The target is a rolling circle replication-associated protein from Phascolarctobacterium, possibly a single domain of it.

Target sequence: MYIKKSIFAGMTLEVEKTYTIKYKSKKVTKSANINPTPENMKKVNERNAAKKLRWQINTNFRSGDYHLILTYRPEERALNPEEARKDLKRFLERLRSHYKKMGLELKYVAVAEYGKVSMHFHLVVNGGILPEEINRIWGHGRVGLRVLDDSGDYIKLAAYLIKQTSKTYNDPEKAVFRKRWCSSRNLKKPEIKPEIVKADSWRETPKVPQGYMLIADSVEYGVSEITGYPYQYYRAIKISDKPKKGRREYDKNGIRHTT

Starting nanobody (VHH), numbered sequentially along the chain: QVQLQESGGGLVQAGGSLRLSCAASGSVLKIFFVGWYRQAPGKQRELVAHSGEGGPPYYADSVKGRFTISRDNAKNTVYLQMNSLKPEDTAVYYCNAYISKTSSWLELYWGQGTQVTVSS

All structures and binding effects here are computed predictions, and none comes from a laboratory measurement.

## Phenylalanine at 55

Problem: Binder Gly55, in CDR2, makes no lasting contact with the target. What does p.Gly55Phe do?

Solution: The variant is expected to be a stronger binder and becomes the best design so far. The binder shifts, and Phe55 rests against target Gly128. Glycine leaves its backbone exposed, which may give the ring a surface to cover.

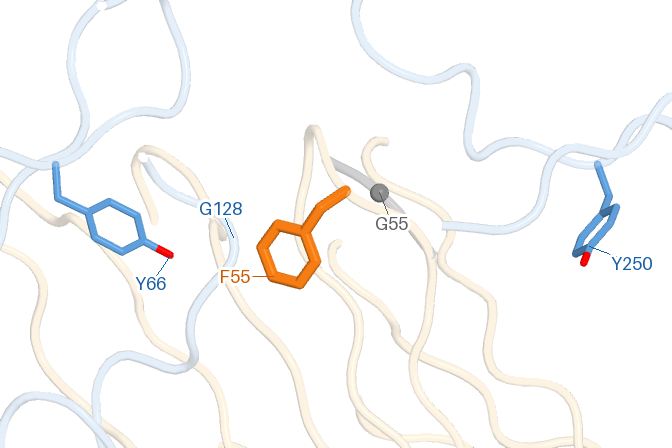
The p.Gly55Phe replacement near target Tyr66, Gly128 and Tyr250, with the old side chain gray, the new one orange and target residues blue. Each close-up shows one of several predicted models, with close polar atoms joined by dashes; the text follows the consensus of the predictions, so the two can differ.

## Tyrosine at 104

Problem: In CDR3, Ser104 touches and hydrogen-bonds to target Arg146. How does p.Ser104Tyr compare?

Solution: This replacement is predicted to weaken binding and is dropped. Tyr104 still meets Arg146, but the pose moves and the hydrogen bond disappears. The longer side chain probably puts its hydroxyl out of position.

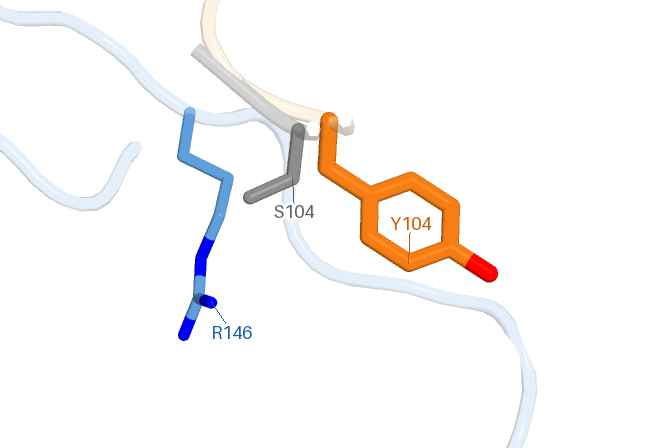
The p.Ser104Tyr replacement beside target Arg146.

## Isoleucine at 52

Problem: Gly52 in CDR2 has no stable partner on the target. What follows from p.Gly52Ile?

Solution: Binding is predicted to strengthen, so Ile52 is kept. It nestles against target Gly128 and Ile129, plausibly filling empty space with nonpolar surface. As the binder resettles, its Phe33 reaches target Leu145, and its framework Tyr37 trades a hydrogen bond to target Glu132 for packing against Leu130 and Glu132.

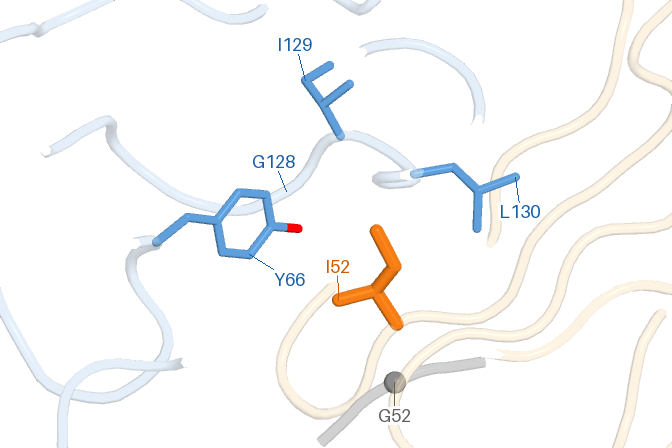
The p.Gly52Ile replacement with target Tyr66, Gly128, Ile129 and Leu130.

## Tyrosine at 32

Problem: Phe32 in CDR1 leans on target Val147. Does p.Phe32Tyr make a difference?

Solution: Predicted binding is essentially unchanged, and Phe32 stays. Tyrosine makes the same contact with Val147, suggesting that the ring does the work and the hydroxyl adds little in this setting.

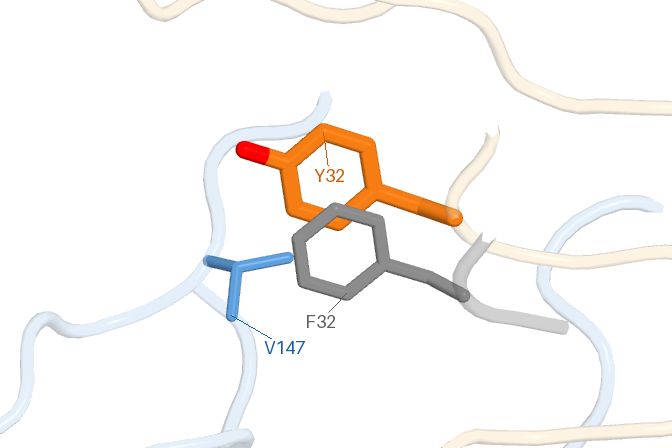
The p.Phe32Tyr replacement beside target Val147.

## Aspartate at 103

Problem: Ser103 in CDR3 forms no persistent target contact. What is the effect of p.Ser103Asp?

Solution: A weaker binder is expected, so the serine remains. The pose shifts, and Asp103 only grazes target Arg146. The contacts offer no clear explanation, though a carboxylate may lose water without gaining a firm salt bridge.

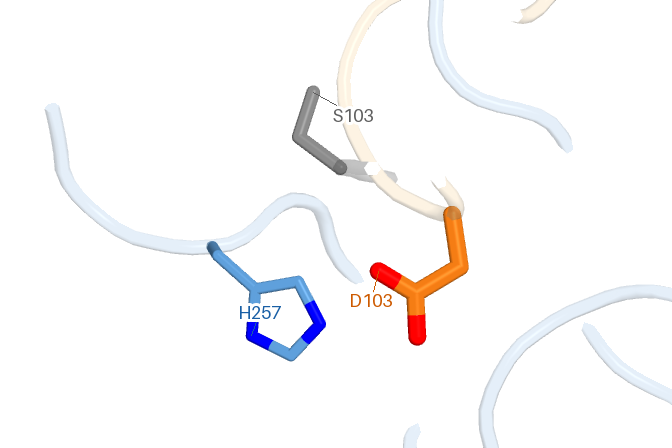
The p.Ser103Asp replacement, shown with target His257.

## Isoleucine at 50

Problem: His50 in CDR2 sits against target Leu130. How does p.His50Ile fare?

Solution: It is predicted to weaken binding greatly and is discarded. Ile50 touches target Met102 as well as Leu130, and binder Asn96 gains a hydrogen bond to target Glu132. However, the binder moves: its Tyr37 and Leu47 lose their packing against target Glu133, and its Tyr98 leaves target Leu145. A branched chain may seat the binder less well than the flat histidine ring.

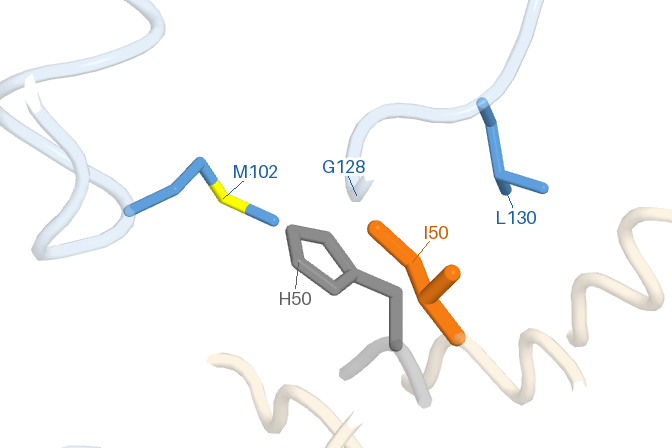
The p.His50Ile replacement with target Met102, Gly128 and Leu130.

## Glycine at 55

Problem: Binder Phe55 now covers target Gly127 and Gly128. What happens with p.Phe55Gly?

Solution: The variant is expected to be a much weaker binder, and Phe55 is retained. Glycine holds no steady contact and the pose changes, suggesting that the ring helps position this design.

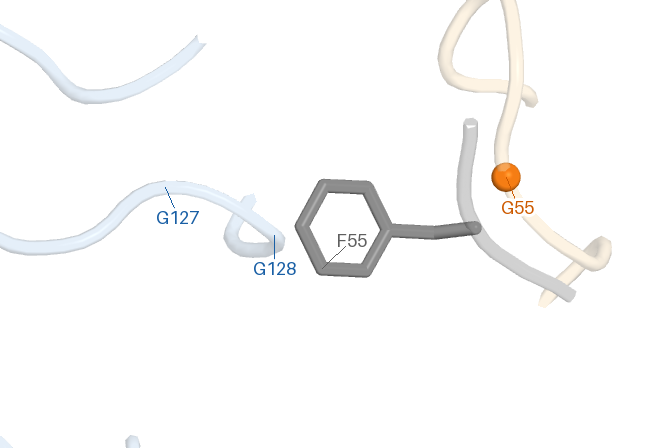
The p.Phe55Gly replacement with target Gly127 and Gly128.

## Positions 33, 53, 58 and 98

Problem: Phe33 in CDR1 contacts target Tyr66, Pro131, Leu145 and Val147. In CDR2, Glu53 has no regular partner and Tyr58 touches target Met102, while Tyr98 in CDR3 meets target Pro131, Glu132 and Leu145. What does p.Phe33Ile/p.Glu53Gln/p.Tyr58Leu/p.Tyr98Val do?

Solution: Together these replacements are predicted to weaken binding sharply, and none is kept. The complex cannot be modelled reliably, so the new contacts are unknown. Removing several aromatic rings at once may cost too much packing, but no single replacement can be blamed.

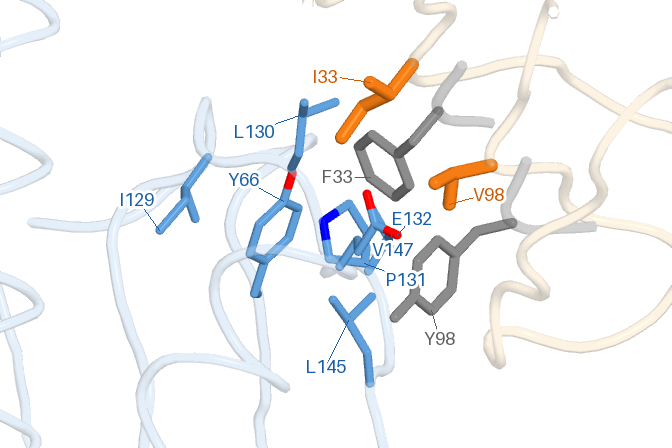
The p.Phe33Ile and p.Tyr98Val replacements, with target residues including Tyr66, Pro131, Glu132, Leu145 and Val147.

## Methionine at 55

Problem: With binder Phe55 lying across target Gly127 and Gly128, how does p.Phe55Met perform?

Solution: Weaker binding is predicted, so phenylalanine stays. In the shifted pose, Met55 reaches Gly128 but misses Gly127. A flexible chain perhaps covers this backbone less well than a ring.

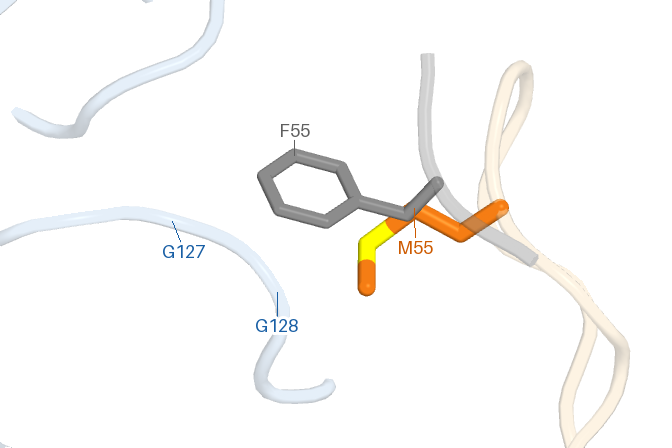
The p.Phe55Met replacement beside target Gly127 and Gly128.

## Positions 35 and 55

Problem: Gly35 in CDR1 just brushes target Leu130, and Phe55 spans target Gly127 and Gly128. What comes of p.Gly35Ser/p.Phe55His?

Solution: This variant is expected to be a weaker binder and is set aside. Ser35 remains at the edge of Leu130, and His55 touches only Gly128. The binder shifts, and its Tyr37 loses packing against target Leu130 and Glu132 and a hydrogen bond to Glu133. These losses may explain the result, and either replacement could be responsible.

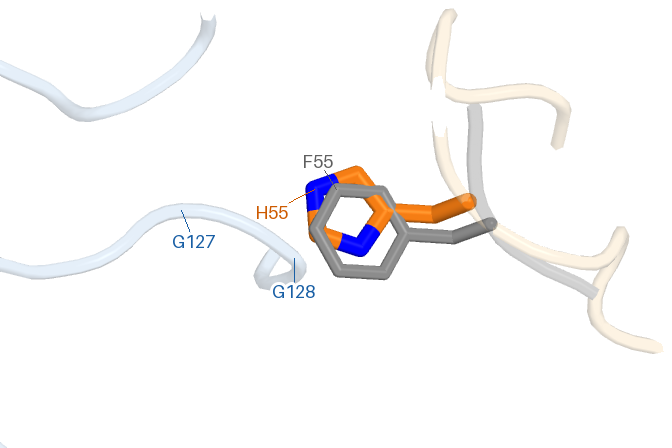
The p.Phe55His replacement near target Gly127 and Gly128.

## Tryptophan at 33

Problem: Binder Phe33 lies among target Tyr66, Pro131, Leu145 and Val147. What does p.Phe33Trp bring?

Solution: The replacement is predicted to weaken binding and is not adopted. Trp33 keeps those partners, hydrogen-bonds to Tyr66 and reaches target Tyr250. Yet the pose moves, and binder Tyr98 and Leu106 lose contact with Leu145, including the backbone hydrogen bond from Leu106. The bulkier ring seems to gain locally at the expense of CDR3.

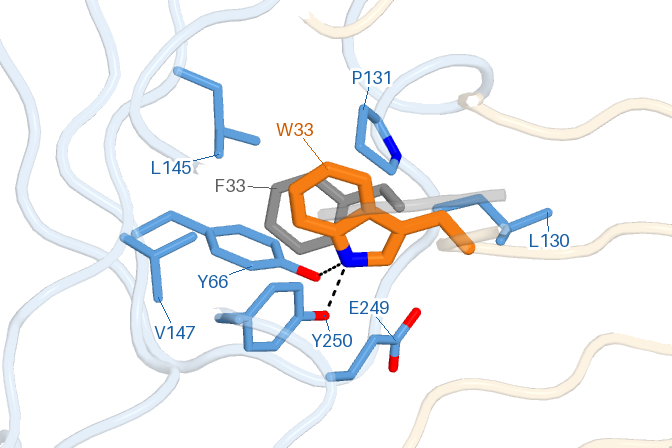
The p.Phe33Trp replacement, with target residues including Tyr66, Pro131, Leu145, Val147 and Tyr250.

## Positions 32, 53, 98 and 100

Problem: Binder Phe32 touches target Val147, and Tyr98 meets target Pro131, Glu132 and Leu145. Neither Glu53 nor the CDR3 residue Ser100 engages the target steadily. How does p.Phe32Tyr/p.Glu53Arg/p.Tyr98Trp/p.Ser100Arg compare?

Solution: A stronger binder is expected, and all four replacements enter the best design so far. Tyr32 and Trp98 keep the same partners, the arginines find no lasting ones, and binder Phe33 slips off Leu145 as the pose adjusts. The broader tryptophan ring or the added positive charge might help, but the contacts do not reveal the cause.

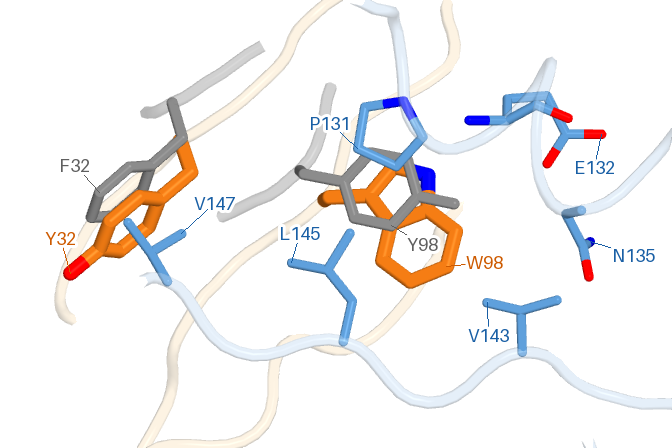
The p.Tyr98Trp and p.Phe32Tyr replacements, with target residues including Pro131, Glu132, Leu145 and Val147.

## Positions 33 and 102

Problem: Binder Phe33 now contacts target Tyr66, Pro131 and Val147, while Thr102 in CDR3 has no consistent partner. What results from p.Phe33Ala/p.Thr102Ser?

Solution: The pair is predicted to strengthen binding and is carried forward. Ala33 touches only Pro131, and Ser102 stays free. In the new pose, binder Tyr32 settles against Tyr66 and Pro131 and hydrogen-bonds to the backbone of target Gly64. Alanine may make room for its neighbor, although neither replacement is tested alone.

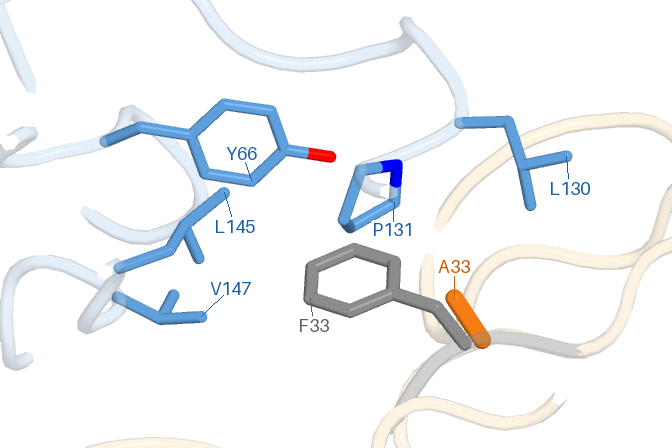
The p.Phe33Ala replacement with target Tyr66, Leu130, Pro131, Leu145 and Val147.

## Positions 55 and 58

Problem: Binder Phe55 rests on target Gly127 and Gly128, and Tyr58 on target Met102. What does p.Phe55Ala/p.Tyr58Gly do?

Solution: Predicted binding stays about level, and the best design so far stands. Neither small residue keeps a stable contact, and binder Tyr32 loses its hydrogen bond to target Gly64. The contacts do not explain this tolerance. The ring at 55 may matter less after the intervening changes, or the two replacements may offset each other.

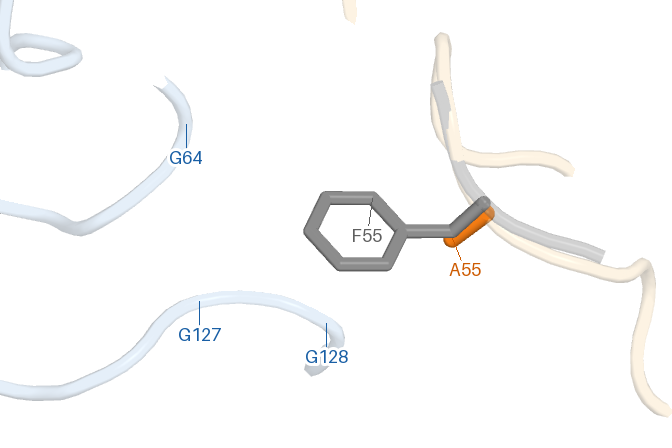
The p.Phe55Ala replacement with target Gly64, Gly127 and Gly128.

## What the predictions favor

The best design overall carries p.Phe32Tyr/p.Phe33Ala/p.Gly52Ile/p.Glu53Arg/p.Gly55Phe/p.Tyr98Trp/p.Ser100Arg/p.Thr102Ser. Its interface is modelled with confidence, and it is expected to be a much stronger binder than the starting nanobody.

Its sequence is: QVQLQESGGGLVQAGGSLRLSCAASGSVLKIYAVGWYRQAPGKQRELVAHSIRGFPPYYADSVKGRFTISRDNAKNTVYLQMNSLKPEDTAVYYCNAWIRKSSSWLELYWGQGTQVTVSS

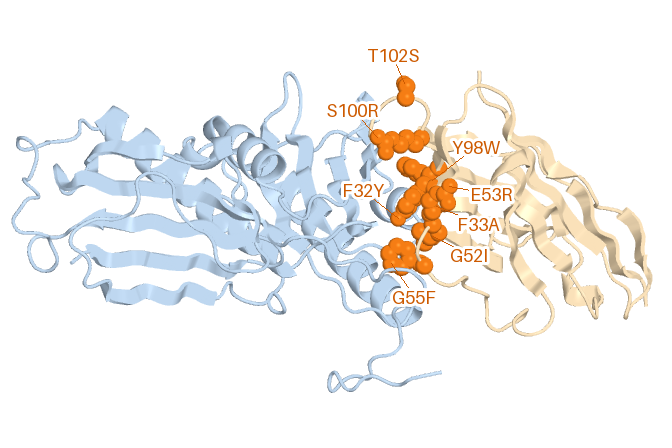
The whole final complex, with the target pale blue, the binder pale orange and side chains that differ from the start as orange spheres.

Along the target stretch from Gly127 to Leu130, the predictions favor a nonpolar Ile52, histidine over isoleucine at 50, and Phe55, though that ring's value depends on context. Near target Gly64, Tyr66 and Val147, they favor an aromatic Tyr32 beside a small Ala33.

Around target Pro131, Glu132 and Glu133, the preferred design uses side chains that both pack and hydrogen-bond: Trp98, Asn96 and framework Tyr37, supported by Leu47 and Trp110. At the target strand from Gly144 to Arg146, it keeps a small Ser104, a broad Trp105 and the backbone pairing of Leu106 with Leu145, although 105 and 106 are never varied.

The predictions argue against tryptophan at 33, aspartate at 103, tyrosine at 104 and broad removal of aromatic rings. They also disfavor local gains that pull the binder away from target Glu133 or Leu145.